Side-chain preferences of a nanobody modelled against Putative VP5

The site on Putative VP5 posed a problem of mixed chemistry. Hydrophobic side chains from its strands and helices lay among acidic residues and loops with exposed backbone, so a binder had to cover nonpolar surface while accommodating polar groups that would otherwise bond to water. Variants of a nanobody (VHH) were ranked against this site, each made from the running best and compared with it. Every structure and effect came from a computational model of the interface, not from measurement.

Target sequence: MKYGIYAIFDAVSGVFTAPTIDLADSAAARNFRKMCADAGSMVNFAPADFAIYRIGDFDVETGAITPLSPVMCVLRGSDVKGDENV

Starting nanobody: EVQLVESGGGLVQPGGSLRLSCAASGRTPVFYAMAWYRQAPGKGRELVAGILLSGSTRYADSVKGRFTISRDNAKNTLYLQMNSLRPEDTAVYYCAAADLFRMGGSIDDPDSFDYWGQGTLVTVSS

Residues were numbered sequentially along each chain, without an antibody numbering scheme. The starting binder used all three of its binding loops: Y32 and A33 in CDR1, several residues from L52 to R58 in CDR2, and several from F101 to D108 in CDR3. All mutations were in the binder.

The candidate bearing L52R, in CDR2, was predicted to underperform the running best by a wide margin. Leucine had rested against target M42 and F45, two hydrophobic helical residues, whereas the arginine variant could not be placed with confidence. A long, charged side chain was probably a poor match for this nonpolar patch, and leucine was retained.

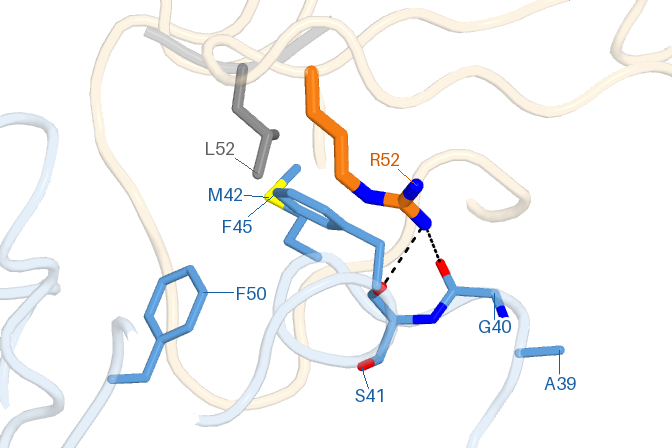
Binder mutation L52R is shown near target M42, F45 and F50, with the old side chain in gray, the new one in orange and target residues in blue. Throughout, dashed lines are the polar contacts of just the one model drawn; the text counts only contacts that most of the models share.

Once S54T was introduced into CDR2, the modelled interaction weakened sharply. Serine had lain against V12 in a target loop, and no reliable binding geometry emerged with threonine. Because threonine keeps the hydroxyl and adds only a methyl group, the result suggested little tolerance for extra bulk at this position.

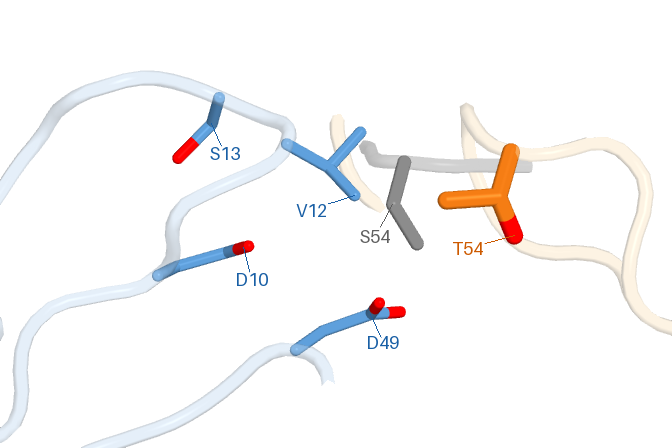
Binder mutation S54T is shown with target D10, V12, S13 and D49.

S56M, also in CDR2, pushed predicted binding downward. The serine had touched the ring of target F45. Methionine often pairs well with aromatic rings, but the model was unsure how this variant would sit, so its contacts offered no explanation. The starting design remained the running best.

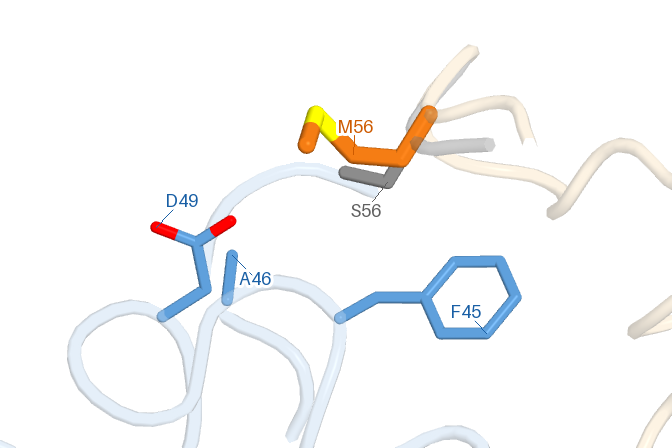
Binder mutation S56M is shown beside target F45, A46 and D49.

Applied to the running best, M103Y in CDR3 favored binding in the model. Methionine had contacted target A7, I8, T20 and I52 on the strands and M35 on a helix. Tyrosine kept all of these except A7, and binder Y32 gained packing against target D10. A broad, rigid ring may have covered this largely hydrophobic surface more effectively than a flexible chain. M103Y was carried forward.

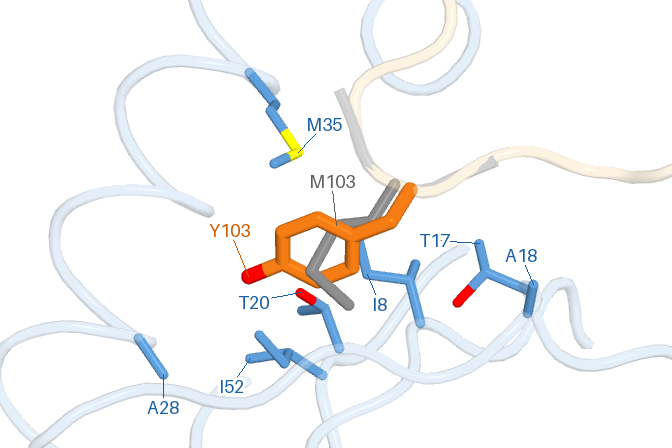
Binder mutation M103Y is shown among target I8, T20, M35 and I52.

In silico, R58K in CDR2 raised the expected affinity for the target. Arginine had hydrogen-bonded to the backbone of target A39 and N44 and to the N44 side chain, while lying against F45. Lysine gave up the bond to the N44 backbone, kept the rest and added packing against N44. Its slimmer charged tip perhaps fitted better here, an example of a design improving despite a lost hydrogen bond. R58K joined M103Y in the running best.

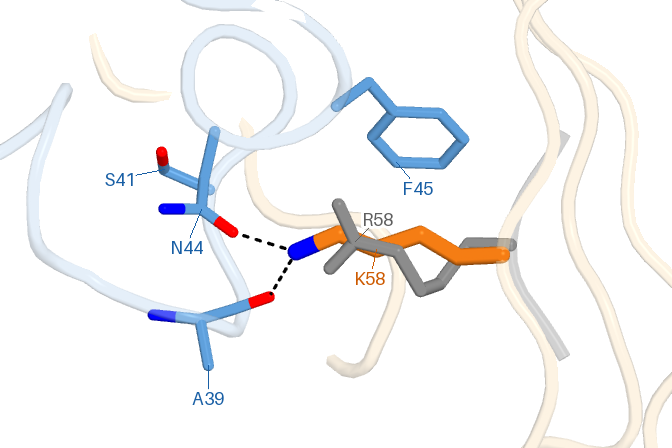
Binder mutation R58K is shown with target A39, S41, N44 and F45.

The binder bearing F101E, in CDR3, fell far below the running best in predicted binding. Phenylalanine had contacted target I8, D10, F16, T17 and F50, and its backbone had hydrogen-bonded to that of A18. The glutamate variant yielded no dependable arrangement. Replacing the ring with a negative charge, in mostly nonpolar surroundings and near target D10, probably cost packing and added repulsion.

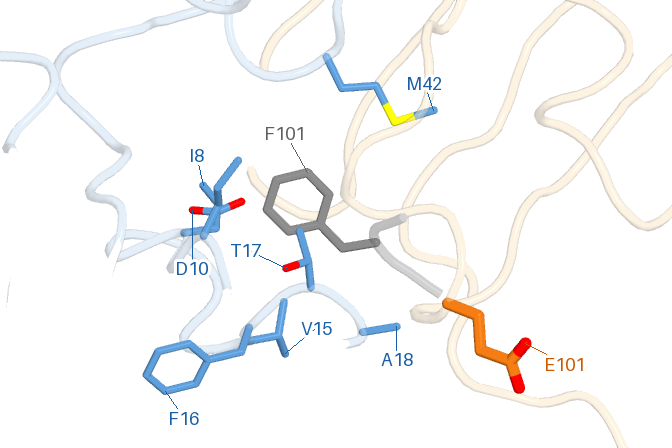
Binder mutation F101E is laid onto the earlier design's pose, near target I8, D10, F16, T17 and A18.

With S106R introduced into CDR3, the computed interaction strengthened greatly. Serine had made a hydrogen bond to the backbone of target G40. Arginine instead lay along G40 and formed a salt bridge with D38 in the same target loop. Binder I107 also gained contact with target M42, and binder D108 recovered a contact with G40 that had lapsed since the start. The long cationic side chain plausibly reached an acid that serine could not, helping its neighbors to settle. The running best became M103Y+R58K+S106R.

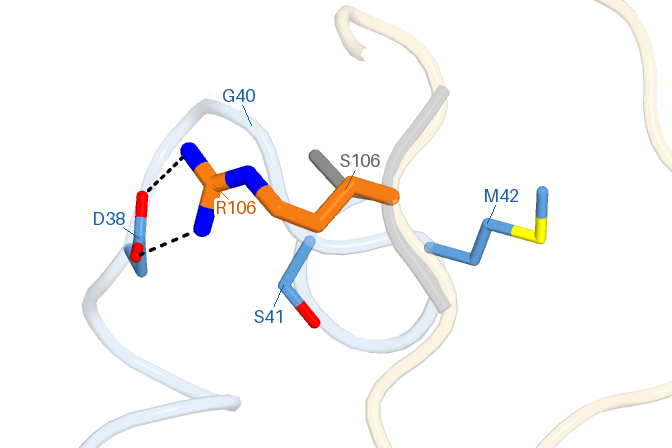
Binder mutation S106R is shown alongside target D38, G40, S41 and M42.

G105I, in CDR3, moved predicted binding downward. Isoleucine preserved the main-chain hydrogen bond that glycine had made with target M42 and added packing on that residue. Elsewhere, binder S54 gained a backbone hydrogen bond to target S13, while binder D108 lost contact with target G40. The added contacts did not pay off, possibly because a branched residue strained a loop shape that glycine adopted easily.

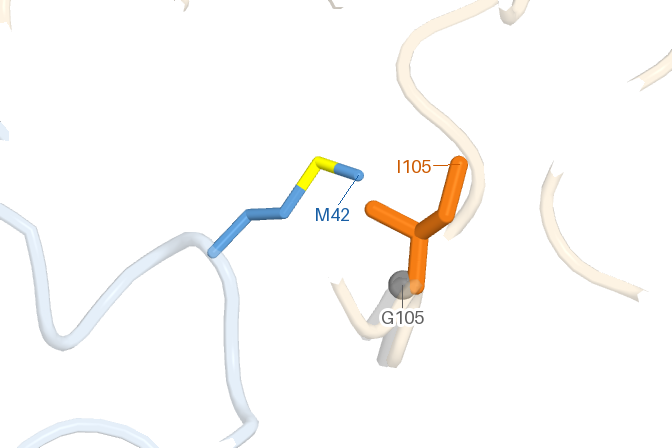
Binder mutation G105I is shown next to target M42.

When applied to the running best, S54L in CDR2 strongly disfavored modelled binding. Leucine touched target V12 just as serine had, so the contacts did not account for the decline. Taken with the threonine result, however, it suggested a need for a small residue, since larger side chains fared badly both with and without a hydroxyl.

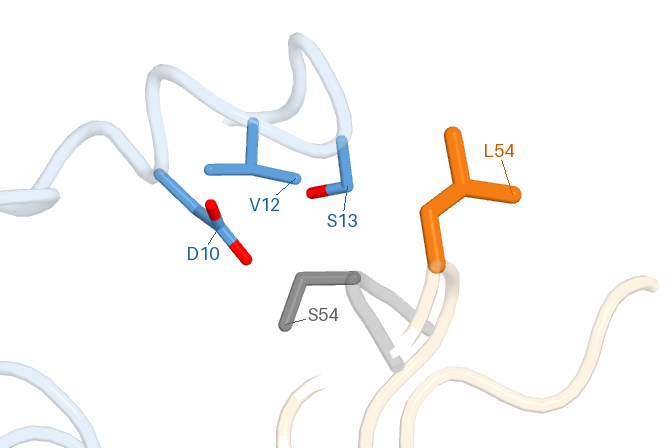
Binder mutation S54L is shown with target D10, V12 and S13.

R106H, in CDR3, was computed to lower affinity for the target. Histidine replaced the salt bridge to target D38 with a hydrogen bond and touched S41 as well as G40. The contacts of binder I107 with target M42 and of binder D108 with target G40, which had arrived with arginine, both disappeared. Being shorter and mostly uncharged at neutral pH, histidine probably offered neither the reach nor the charge that suited D38. Arginine stayed.

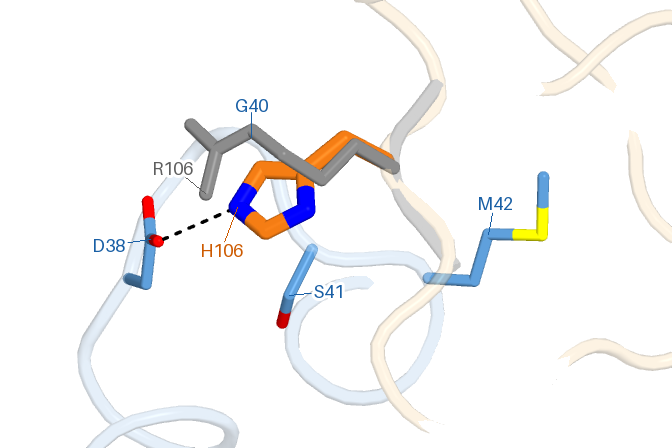
Binder mutation R106H is shown near target D38, G40, S41 and M42.

The candidate carrying I107F, in CDR3, was predicted to perform far worse than the running best. Isoleucine had contacted both target M42 and F45 while pairing its backbone with that of G40. Phenylalanine kept the backbone bond and M42 but lost F45. The changes spread further: binder Y32 lost target M42, binder L52 lost target F45, and binder K58 lost its hydrogen bond to target N44. New contacts from binder F101 to target V43 and from binder F113 to target M42 did not compensate. The ring appeared too bulky for a patch shared by several binder residues.

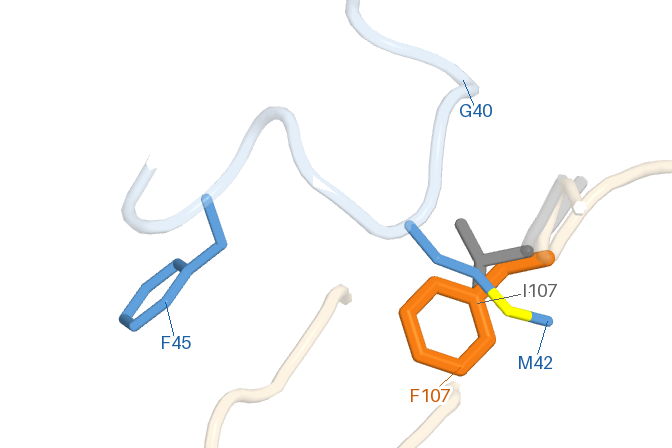
Binder mutation I107F is shown against target G40, M42 and F45.

After K58L was introduced into CDR2, the predicted interaction became much weaker. Leucine still touched target F45, but lacked lysine's hydrogen bonds to the A39 backbone and to N44, along with its packing on N44. Both lysine and arginine had donated hydrogen bonds here, which suggested that the position needed a polar tip as well as a hydrocarbon stem.

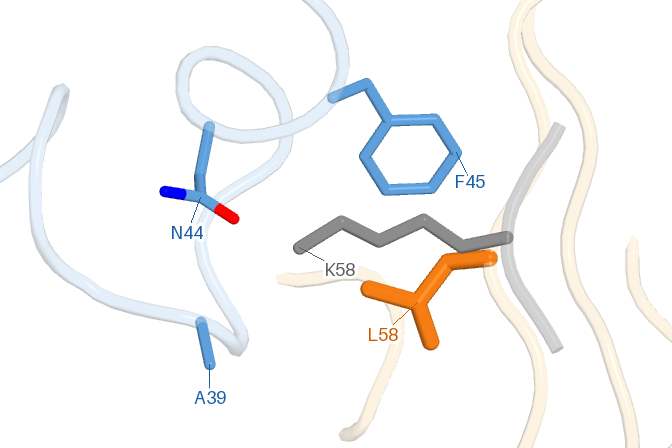
Binder mutation K58L is shown with target A39, N44 and F45.

I107Q, in CDR3, shifted computed binding downward. Glutamine retained the backbone pairing with target G40 and the contact with F45, and added a hydrogen bond to the A39 backbone, but no longer lay against M42. The new polar bond apparently did not repay the lost hydrophobic contact. Of the residues tried here, only isoleucine engaged M42 and F45 together.

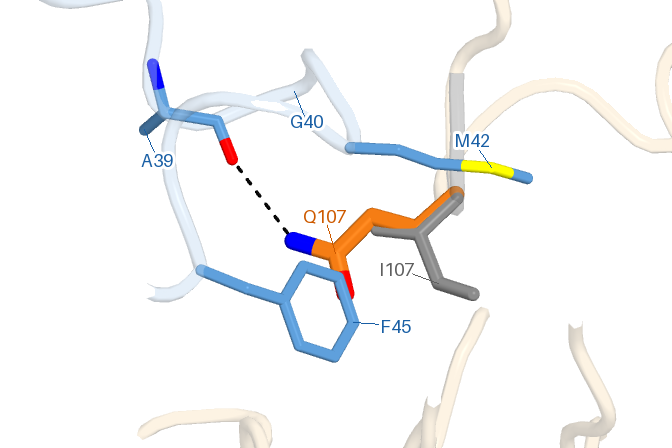
Binder mutation I107Q is shown beside target A39, G40, M42 and F45.

Added to the running best, G104R in CDR3 heavily disfavored predicted binding. Glycine had only grazed target M35. Arginine hydrogen-bonded to target T20 and packed against it, but binder F101 lost its contacts with target I8, D10 and T17. Making room for the large side chain seemed to displace that phenylalanine, so a position with almost no contact of its own could still be costly to change.

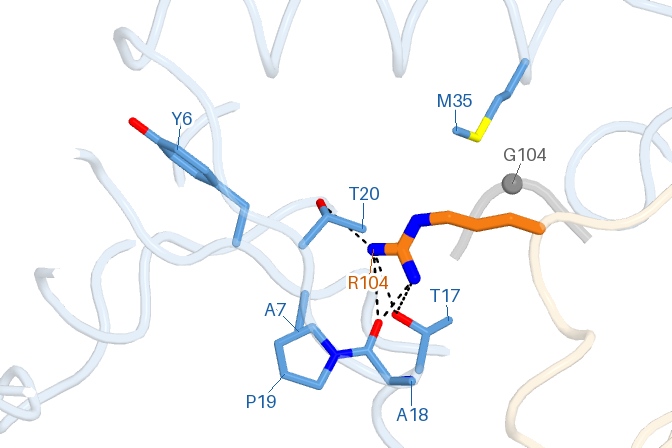
Binder mutation G104R is shown among target T17, A18, T20 and M35.

In silico, I51V in CDR2 left the expected affinity about the same. Isoleucine and valine each made only glancing contact with target F45, so shortening the side chain by one carbon presumably mattered little to the interface. With no clear advantage for valine, the running best kept I51.

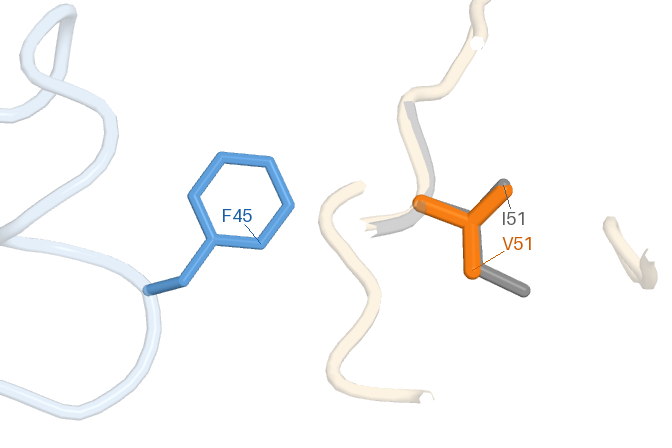
Binder mutation I51V is shown with target F45.

The binder bearing Y103L, in CDR3, underperformed the running best in the model. Tyrosine by then contacted target I8, T17, T20, M35 and I52, and leucine kept all but I52. Shorter reach may have contributed, although methionine had touched I52 and had also ranked below tyrosine. A preference for a broad aromatic ring was consistent with both comparisons.

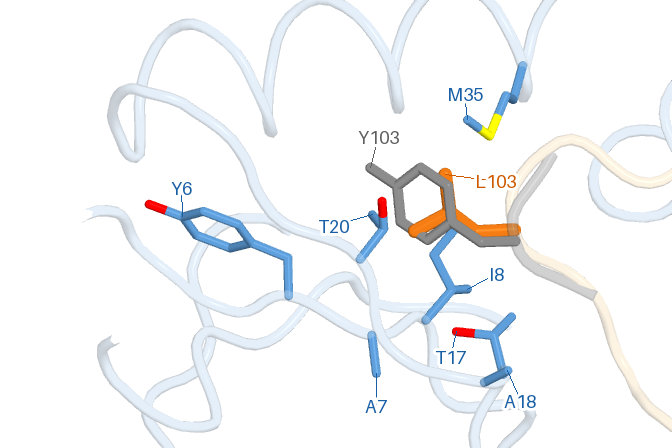
Binder mutation Y103L is shown near target I8, T17, T20 and M35.

The best design overall was R58K+M103Y+S106R. It ranked far above the starting nanobody, and its interface was predicted with confidence.

Final nanobody: EVQLVESGGGLVQPGGSLRLSCAASGRTPVFYAMAWYRQAPGKGRELVAGILLSGSTKYADSVKGRFTISRDNAKNTLYLQMNSLRPEDTAVYYCAAADLFRYGGRIDDPDSFDYWGQGTLVTVSS

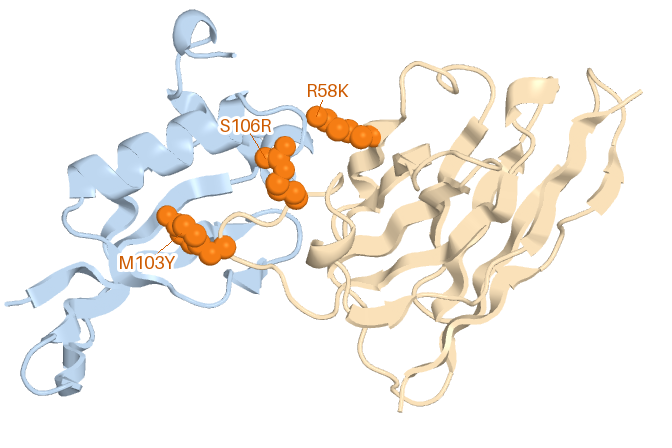
The whole final complex is shown with the target in pale blue, the binder in pale orange and the side chains changed by R58K+M103Y+S106R as orange spheres.

Taken together, the predictions favored a binder that covered two hydrophobic areas and met the polar groups at their edges. Around target I8, they favored aromatic side chains at binder positions 101 and 103, phenylalanine and tyrosine respectively. Against target M42 and F45, they favored medium-sized aliphatic residues, binder L52 and I107. At the edges, they favored long, positively charged side chains with a specific partner: lysine at binder position 58 for target A39 and N44, and arginine at 106 for target D38. Backbone hydrogen bonds from binder F101, G105 and I107 to target A18, M42 and G40 persisted in the final model, as did the bond from binder Y32, which was never varied, to target D10.

The predictions also favored keeping binder S54, S56, G104 and G105 small, while position 51 tolerated a conservative change. The changes they disfavored were charge on the hydrophobic areas, an aromatic or polar side chain at 107, loss of the ring at 103, loss of the cationic tip at 58 or 106, and added bulk that gained a local contact at the expense of neighboring ones.